# Reading a Binder Surface Against Thioredoxin

## The target and its site

What are we trying to hold on to? The target is thioredoxin from Tritrichomonadida, possibly one domain of a longer protein. Thioredoxins are small redox proteins that use a pair of cysteines to reduce disulfide bonds in other proteins.

Target sequence: MSHPENVLVLPANTQPAAFKDLVQAEAGLVLVDFFATWCPPCQRLVAEIPNLAGEYPKVKFIKVNVEENEAVASQFNVSSIPHVSFLKAGDGQPQVLETIVGFNLAKIKQTLQSLS

The binder is a minibinder, a small helical protein of 74 residues.

Starting binder sequence: DADEILAAFSEEMIAELRETLRAEREDPEEGEGQFLFMLYRFIEEEEGREILRVYDDAAEKLRLFNAVRERLLA

Folding the sequences together gives this model.
């Protein structure tokens, strides 16, 4: 297995409605990492995701490239990257539980522990 | 180039970018990505994707963004 089962790279041009359905299908916590390949702090966080996914196997990690998925990024009001959203399935649409902006691994780990 | 990009920006856009650079100096963990993403969004709004198509890979785009940063700090 060369890729953690609980990590997904969102396909390019995923529609906001399809993204919503993807999150609504998850039983547990979903962590969404909005990133760009030219963003150094984003790449530092992306490098940590495999370890986090191993520590939190019941959490779904979704990586969203903002250049490839501008509509989804806009839906979440992304104004800085990395932008980390903690979601769960809600009544009709995903519920946003927490948002962390910037590379803050300690806060991300604390939030994962609290919400998972 | 960096000069052409900056010439397209309003005084308000320039001030916002400079503010993110000041904020970055105070809190690098939260600020670095703010400048880069704001600049990316401003380029898309003012220049369209044509400028970014010239810089086809991440390293080239980052070099352009850093050149803009250097101009704003000068």
């Amino acid at each position: 297995m060369s890729h953690p089962e609980n990590v997904l790279v969102l396909p390019a041009n995923t529609q906001p409605a399809a993204f919503k359905d993807l999150v609504q299908a998850e039983a547990g916590l979903v962590l969404v990492d909005f990133f760009a390949t030219w963003c150094p702090p984003c790449q530092r966080l992306v490098a940590e995701i495999p370890n986090l996914a191993g520590e939190y196997p019941k959490v779904k990690f979704i990586k969203v490239n903002v250049e490839e998925n501008e509509a989804v990024a806009s839906q979440f009001n992304v104004s800085s990257i990395p932008h980390v959203s903690f979601l769960k399935a809600g009544d009709g649409q995903p519920q946003v539980l927490e948002t962390i902006v910037g590379f803050n691994l300690a806060k991300i780990k604390q939030t994962l522990q609290s919400l998972s | 180039d960096a000069d052409e990009i900056l010439a397209a920006f309003s005084e308000e856009m320039i001030a916002e970018l400079r503010e993110t650079l000041r904020a970055e100096r105070e809190d690098p963990e939260e600020g670095e990505g703010q400048f880069l993403f704001m600049l990316y969004r401003f380029i898309e709004e003012e220049e369209g994707r044509e400028i970014l198509r010239v810089y086809d890979d991440a390293a080239e785009k980052l070099r352009l963004f850093n050149a803009v940063r250097e101009r704003l700090l000068a």

Where does the binder sit? It covers the target's active-site corner. Trp38 is the broad aromatic surface there, with Thr37, Cys39, Pro40 and Pro41 beside it. On one side lie Val66, Glu67 and Glu70; on another, the loop from Val78 to Ile81. Arg44 and the stretch from Val101 to Phe103 complete the site. It is largely greasy, with a few charges around it.

What does the starting binder bring? Mostly helix 3, which runs across the site, with Phe37 on the Val78 to Ile81 loop and Leu36 and Tyr40 on Trp38. Helix 5 adds Ala58, Lys61, Leu62 and Phe65, and helix 4 adds Arg49, paired with the target's Glu70.

Both the structures and the outcomes below are computed predictions, judged at the binding interface, and nothing here has been measured. Each variant is compared with the parent, the best design so far.

## Helix 3 over the Ser80 loop

What happens if helix 3 receives a long charged side chain and a proline together, as G33K/E44P? The modelled interaction gets much weaker, and the parent stays. In the parent, the binder's Gly33 only grazes the target's Pro41, Ser80 and Ile81, while Glu44 sits near Glu70, a like charge. In the variant, the prediction no longer settles on a way of docking, so there are no new contacts to read. Proline fits poorly inside a helix, which may be part of the trouble, but the two swaps can't be separated.

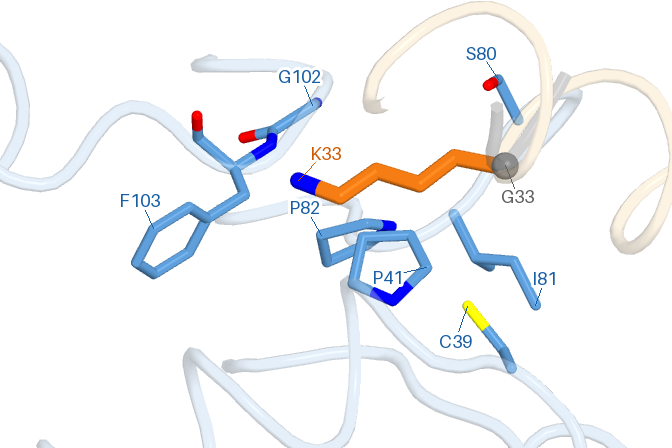
G33K, with the old side chain in gray, the new one in orange and target residues including Pro41, Ser80 and Ile81 in blue, laid onto the earlier design's pose. In every panel, a dashed line is a polar contact in that particular model; the text goes by what most predictions agree on, which may be fewer bonds.

Now move to the residues facing the loop: what does Q34L/F37G do? The modelled interaction gets much weaker, and the parent is kept. Phe37 of the binder lies against the target's Val66, Val78, Ser79, Ser80 and Ile81, and Gln34 touches Ser80 and bonds to it through its own backbone. With both swaps in place, the docking is no longer predicted with confidence. Glycine has no side chain to cover that greasy patch, which is a likely cause, though Q34L came along with it.

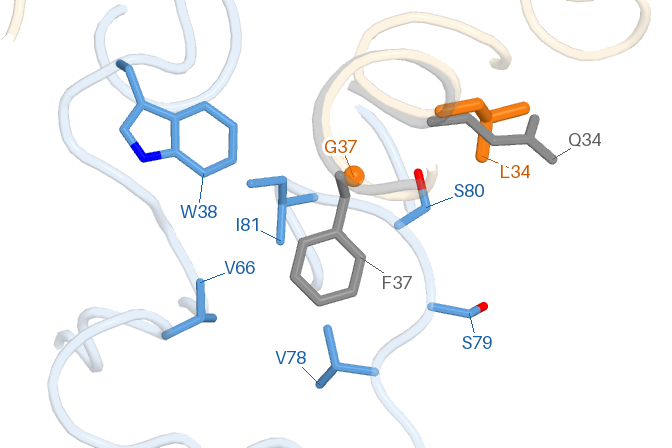
F37G and Q34L, laid onto the earlier design's pose near the target's Trp38, Val66 and the Val78 to Ile81 loop.

Can the binder trade a charge for a ring at one place and a ring for an amide at another, as in E32Y/Y40Q? The modelled interaction gets much weaker, so neither swap is carried forward. Glu32 starts out against Pro41 and in a salt bridge with the target's Arg44. Tyr40 covers Trp38 and Glu67 and hydrogen-bonds to Glu70. The variant has no reliable predicted placement. One plausible reading is that losing the negative charge opposite Arg44 hurts, but Tyr40 changes too, and the pair doesn't say which matters more.

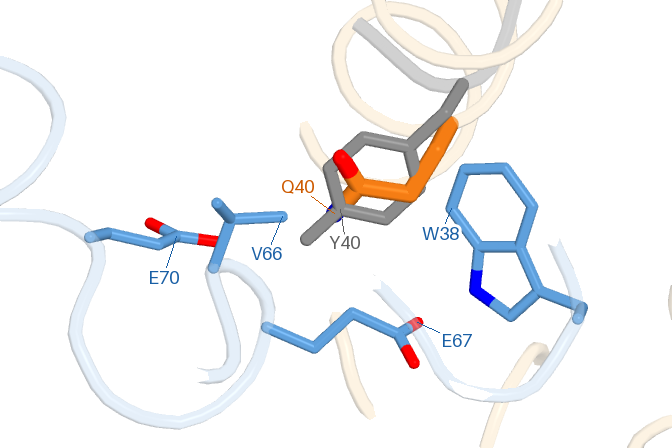
Y40Q, drawn with the target's Trp38, Val66, Glu67 and Glu70.

If Gly33 only grazes the target, would a greasy side chain there help, with a small trim on helix 5, as G33V/A58G? The modelled interaction gets weaker, and the parent stands. Val33 does gain contact with the target's Pro41 and Ile81, and Phe37 reaches Trp38. But Gly58 now hardly meets Thr37 and Trp38, where Ala58 had rested. Elsewhere, Glu29 loses its backbone bond to Phe103, Glu32 loses Pro41, and the residue 34 backbone loses its bond to Ser80. Perhaps the larger side chain at 33 crowds the helix away from its old seat; A58G could also contribute.

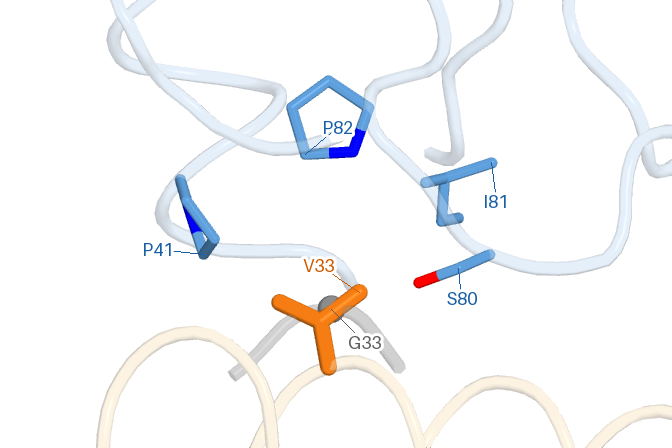
G33V, beside the target's Pro41, Ser80, Ile81 and Pro82.

## Around Trp38 and Glu67, and out to Val101

What if Tyr40 gives up its hydroxyl while Gln34 becomes a histidine, as Q34H/Y40F? The modelled interaction gets stronger, and this variant becomes the parent. Phe40 keeps its contacts with the target's Trp38 and Glu67 but loses the hydrogen bond to Glu70. His34 keeps both the backbone bond to Ser80 and the contact with it. Glu30 also comes to rest on Val101. The aromatic ring seems to carry what matters at 40, since the lost bond does no visible harm, but the gain belongs to the pair.

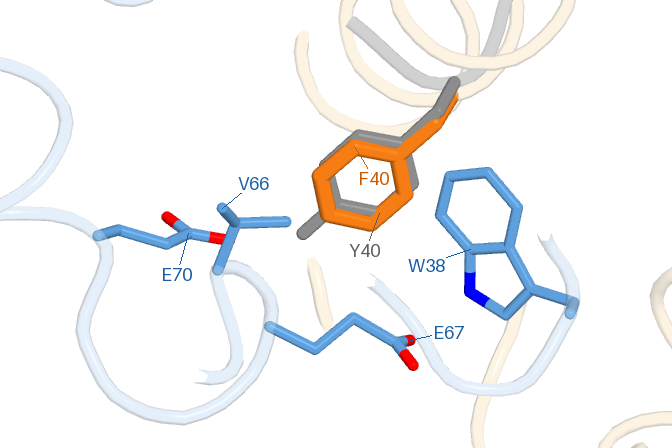
Y40F, facing the target's Trp38, Val66, Glu67 and Glu70.

Does position 33 accept valine in this new parent, with a lysine next door, as G33V/H34K? The modelled interaction gets much weaker, and the parent is unchanged. Gly33 still only brushes the target, now at Cys39, Pro41, Ser80 and Ile81, while His34 holds Ser80 through its backbone and rests on it. The variant leaves the docking unresolved. Bulk at 33 is again a suspect, and the new charge at 34 may add to it, but the contacts can't divide the blame.

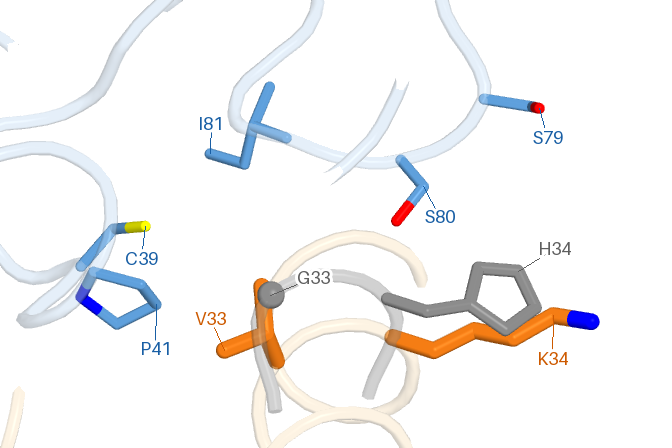
G33V and H34K, near the target's Cys39, Pro41, Ser79, Ser80 and Ile81.

What about a charge removed at one position and a hydroxyl added at another, as E30Q/F37Y? The modelled interaction gets stronger, and both swaps are carried forward. Glu30 had rested on the target's Val101 and Gly102; Gln30 instead uses its side chain to hydrogen-bond to the backbone of Val101. Tyr37 keeps all of Phe37's contacts, from Val66 across to Ile81. An uncharged amide may suit a backbone partner better than a carboxylate does, though the share owed to F37Y stays unknown.

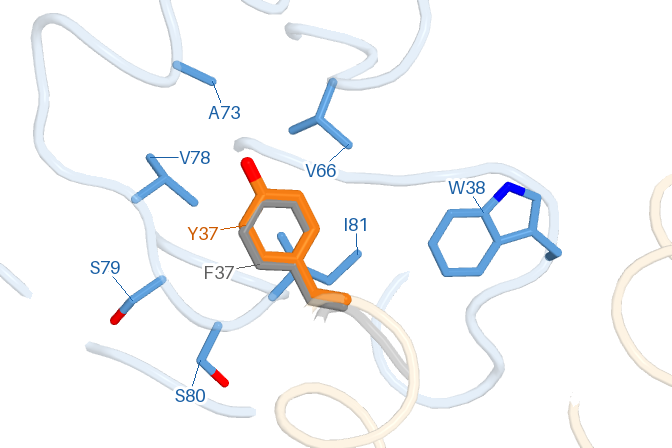
F37Y, against the target's Trp38, Val66, Ala73 and the Val78 to Ile81 loop.

Should the hydroxyl at 40 come back, with a greasy residue replacing lysine on helix 5, as F40Y/K61V? The modelled interaction gets weaker, and the parent remains. Tyr40 regains its hydrogen bond to the target's Glu70 and keeps Trp38 and Glu67. Val61 still touches Trp38, but the salt bridge between Lys61 and Glu67 is gone. That lost charge pair is the more likely cost, since the change at 40 only adds a contact, but this variant alone can't prove it.

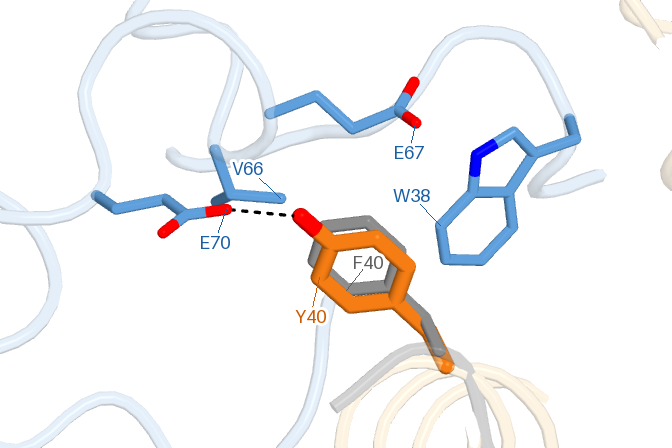
F40Y, with the target's Trp38, Val66, Glu67 and Glu70.

## The edge at Arg44 and Phe103

What does a shorter acid do at the start of helix 3, paired with a charge reversal far from the site, as E4R/E29D? The modelled interaction gets stronger, and the variant becomes the parent. Position 4 has no steady target contact before or after. Asp29 keeps Glu29's salt bridge with the target's Arg44 and its packing on Phe103, and it adds a backbone-to-backbone hydrogen bond with Phe103. The shorter side chain may let the backbone sit closer there. The contacts point to E29D, though E4R isn't tested apart from it.

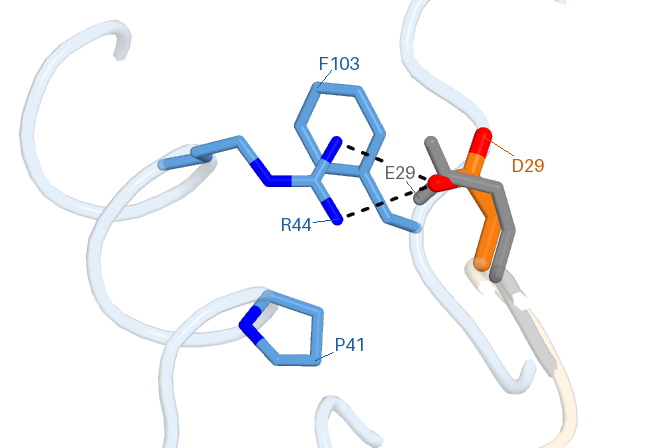
E29D, beside the target's Pro41, Arg44 and Phe103.

What if the hydroxyl returns at 40 alongside a swap that lies away from the target, as T20A/F40Y? The modelled interaction is essentially unchanged, and the parent is kept. Position 20 makes no steady contact in either form. Tyr40 again adds the hydrogen bond to Glu70 while holding Trp38 and Glu67. That bond seems to be worth little overall, perhaps because the ring does most of the work. The near-tie also makes K61V the stronger suspect in the earlier F40Y/K61V loss.

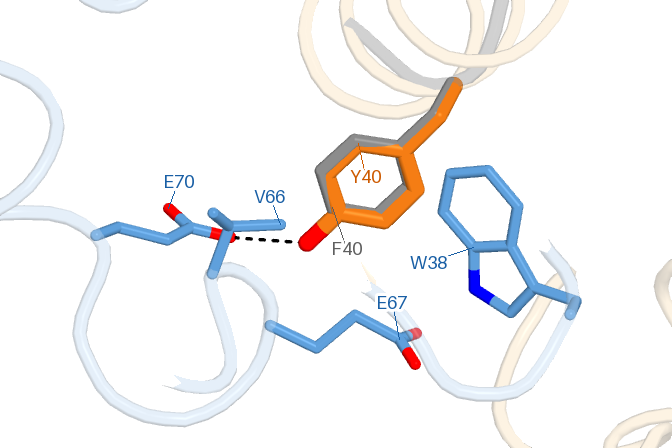
F40Y, again with the target's Trp38, Val66, Glu67 and Glu70.

Could leucine fill the space at 33 if the ring at 37 gives way to an amide, as G33L/Y37Q? The modelled interaction gets much weaker, and neither swap is kept. Tyr37 had covered the target's Val66, Val78, Ser79, Ser80 and Ile81. In the variant, the model can't place the binder with any certainty. Glutamine is polar and lacks the ring, so it is probably a poor cover for this greasy patch, but G33L is present too.

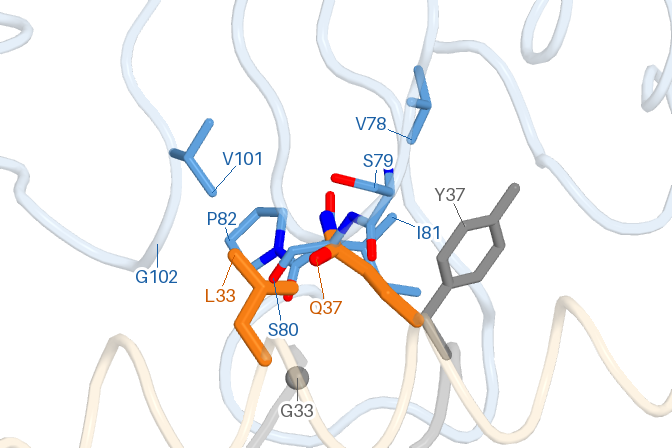
Y37Q and G33L, laid onto the earlier design's pose near the target's Val78 to Pro82 loop, Val101 and Gly102.

What if Gln30 becomes a histidine while a leucine on helix 5 turns polar, as Q30H/L62Q? The modelled interaction gets much weaker, and the parent stays. His30 keeps the side-chain bond to the backbone of the target's Val101 and even adds contact with Gly102. Gln62, however, has only a loose hold near Trp38 and Pro40, where Leu62 had rested firmly on Pro40, and Ala58 comes off Trp38. The contacts lean towards L62Q as the cause, since a polar side chain suits greasy Pro40 less well.

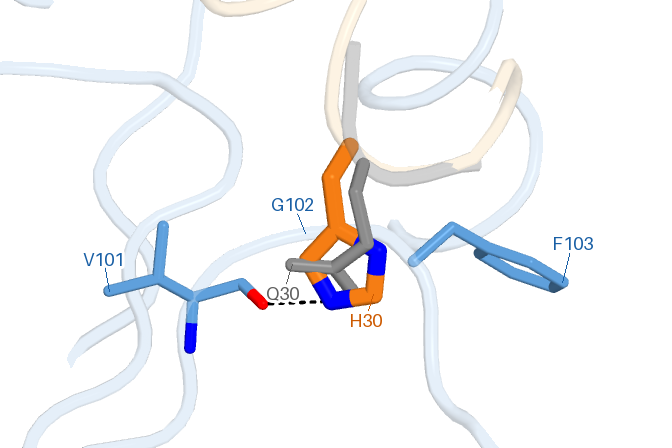
Q30H, beside the target's Val101, Gly102 and Phe103.

## Trp38 and the charges around it

What happens if Leu36 turns polar, with a new charge on helix 2, as M13R/L36Q? The modelled interaction gets much weaker, and the parent is unchanged. Position 13 has no steady target contact in either form. Gln36 still lies against the target's Trp38, as Leu36 did, so the list of contacts shows no loss. The probable difference is one of quality: an amide gives up water less readily than leucine when it is pressed onto an aromatic surface.

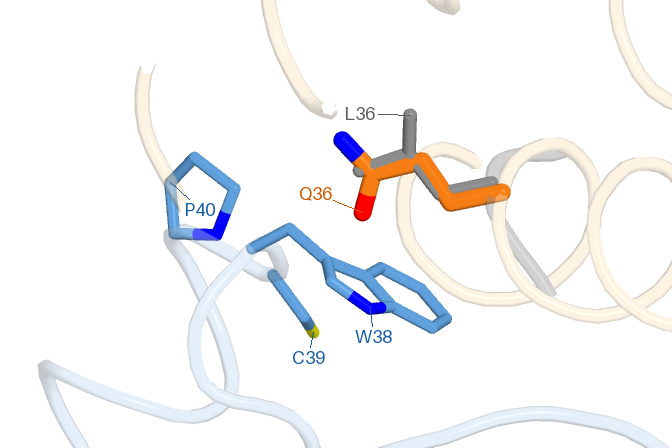
L36Q, against the target's Trp38, Cys39 and Pro40.

Can helices 4 and 5 manage with less, as R49V/F65L? The modelled interaction gets weaker, and the parent holds. Arg49 had formed a salt bridge with the target's Glu70; Val49 reaches nothing steadily. Leu65 still rests on Trp38, as Phe65 did. Asp29, elsewhere, loses its packing on Phe103. Losing the positive charge opposite Glu70 is the clearest change, although trading a ring for leucine on Trp38 could matter as well.

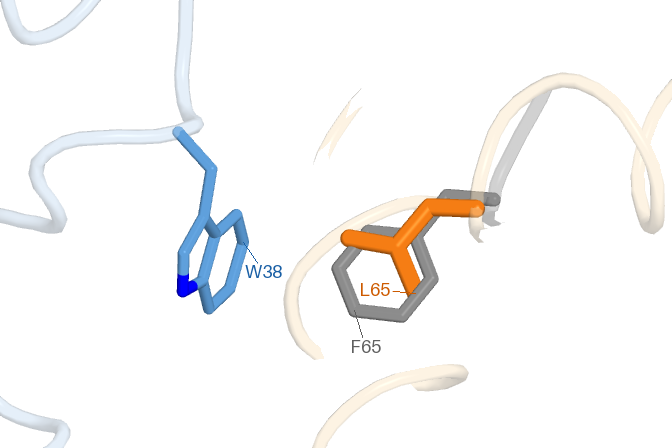
F65L, at the target's Trp38.

What if the longer acid returns at 29, with leucine at 33, as D29E/G33L? The modelled interaction gets much weaker, and the parent keeps its place. Asp29 had combined the salt bridge to Arg44 with the backbone bond and packing at Phe103. Here the predicted docking falls into doubt, so nothing can be said about what Glu29 does. Since glutamate served at 29 in earlier parents, the bulk of Leu33 is the likelier culprit.

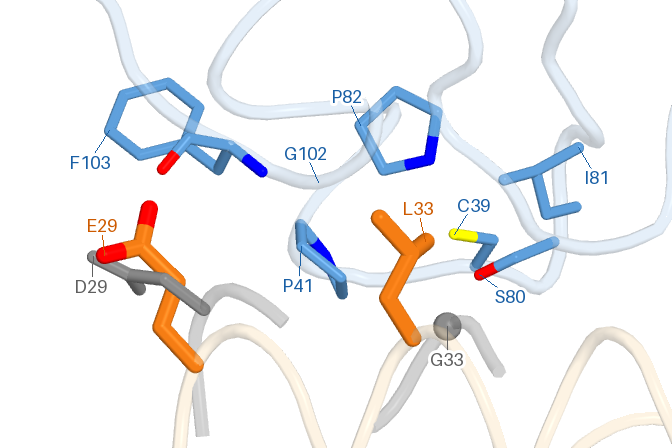
D29E and G33L, laid onto the earlier design's pose near the target's Cys39, Pro41, the Ser80 loop, Gly102 and Phe103.

Is the charge at 29 needed, and the ring at 40, when both go in D29Q/F40L? The modelled interaction gets much weaker, and neither swap is adopted. Gln29 holds nothing on the target steadily, so the salt bridge to Arg44 and both links to Phe103 are gone. Leu40 still touches Trp38 and Glu67, and Glu32 loses its contact with Pro40. An uncharged amide can't form a salt bridge with Arg44, which is the simplest explanation, with F40L as a possible accomplice.

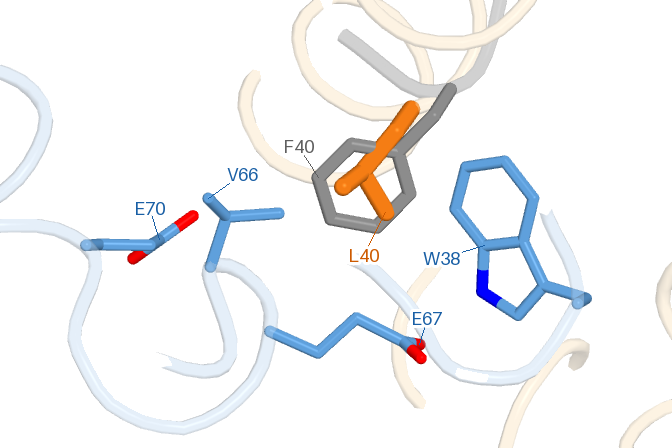
F40L, facing the target's Trp38, Val66, Glu67 and Glu70.

Will a greasy side chain without a ring do at 37, with a shorter acid at 44, as Y37I/E44D? The modelled interaction gets much weaker, and the parent stays. Ile37 keeps the target's Val66, Ser80 and Ile81 but loses Val78 and Ser79. Asp44 no longer sits close to Glu70, and Arg41 gains a bond to the backbone of Val78. Against that, Asp29 loses its backbone bond to Phe103 and Gln30 its bond to Val101. Isoleucine is probably too small to cover what the tyrosine ring covers.

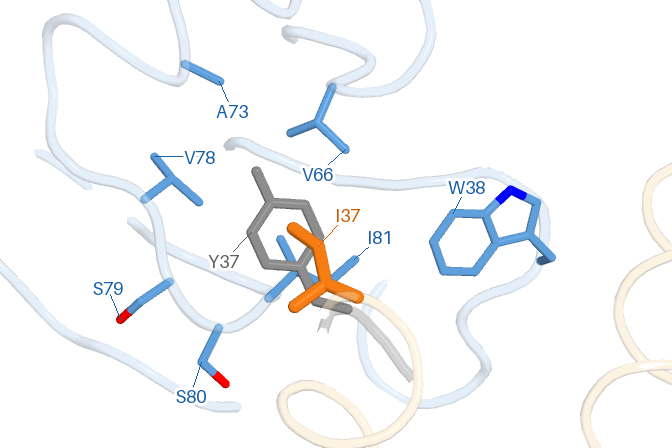
Y37I, with the target's Trp38, Val66, Ala73 and the Val78 to Ile81 loop.

What does a negative charge do beside Ser80, with leucine at 40, as H34D/F40L? The modelled interaction gets much weaker, and the parent is retained. His34 had rested on Ser80 and bonded to it through its backbone, while Phe40 lay on Trp38 and Glu67. The variant yields no docking the model trusts. With no contacts to compare, the cause stays open between the two swaps.

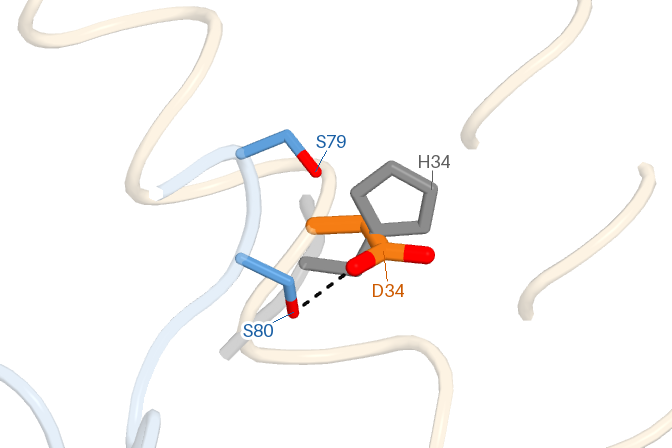
H34D, beside the target's Ser79 and Ser80.

And what if Leu36 becomes an acid while Leu62 becomes a ring, as L36E/L62F? The modelled interaction gets much weaker, and the parent stands. Leu36 had covered the target's Trp38, and Leu62 its Pro40. Now the predicted placement is lost. A charge pressed against Trp38 is a likely reason, in keeping with the poor showing of L36Q, but L62F can't be cleared.

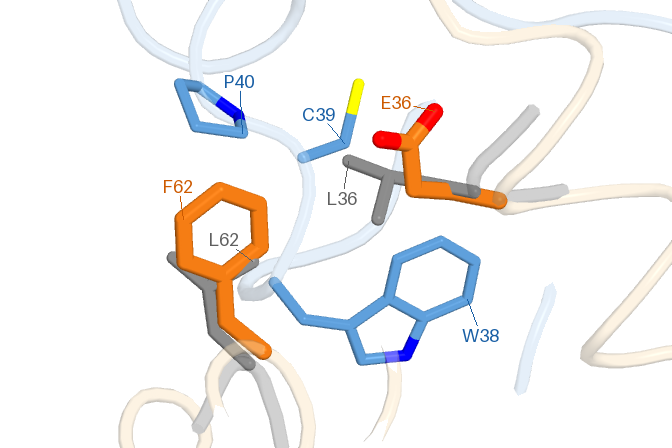
L62F and L36E, near the target's Trp38, Cys39 and Pro40.

Which design, then, comes out best? It is the parent that carries Q34H/Y40F, E30Q/F37Y and E4R/E29D, and its modelled interaction is much stronger than the starting design's, with a confidently predicted interface.

Best binder sequence: DADRILAAFSEEMIAELRETLRAEREDPDQGEGHFLYMLFRFIEEEEGREILRVYDDAAEKLRLFNAVRERLLA

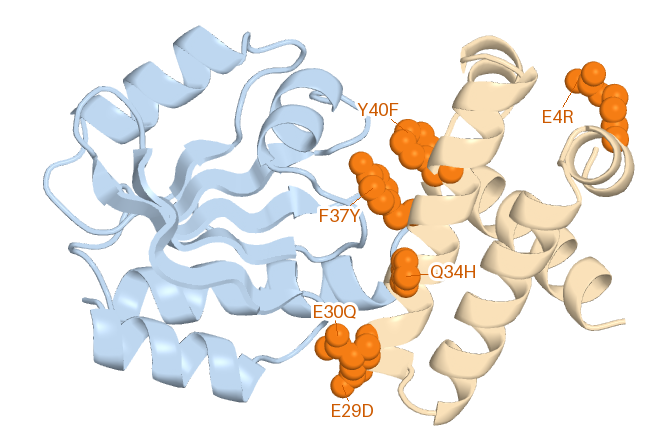
The whole final complex, target in pale blue and binder in pale orange, with side chains that differ from the start shown as orange spheres.

## What this target wants from a binder

Which positions carry the interface? Mainly one face of helix 3, supported by helices 4 and 5. Most swaps came in pairs, so these lessons are what the predictions favor, not settled rules.

What suits the greasy surfaces? At 37, the predictions favor an aromatic ring over the Val78 to Ile81 loop; phenylalanine and tyrosine both serve, while glycine, glutamine and isoleucine all appear in much weaker variants. At 40, a ring on Trp38 is also favored, and the hydroxyl seems optional. Leucine and glutamine fare badly there, but always beside another swap. Leucine suits 36, where both polar and charged replacements coincide with large losses. Leucine is also the safer choice at 62, against Pro40.

Where do charges belong? An acid at 29 faces Arg44, and aspartate appears in the best design. Lys61 opposite Glu67 and Arg49 opposite Glu70 look worth keeping. At 30, an uncharged glutamine that reaches the backbone of Val101 is favored over glutamate, though its swap came together with F37Y.

What should be avoided? Above all, bulk at 33: lysine, valine and leucine all accompany weaker predictions, even when valine gains contacts, so glycine is the sensible choice. At 34, histidine is the favored side chain beside Ser80, while leucine, lysine and aspartate appear only in much weaker variants. Glu44 stays near a like charge, and neither replacement tried there settles whether that matters.

The broader lesson is to look beyond the number of contacts. A new hydrogen bond at 40 brings no clear gain, and a polar residue can touch Trp38 and still serve it poorly. The predictions favor matching each surface in kind: rings and leucines on the greasy areas, opposite charges at the rim, and very little where the helix passes close.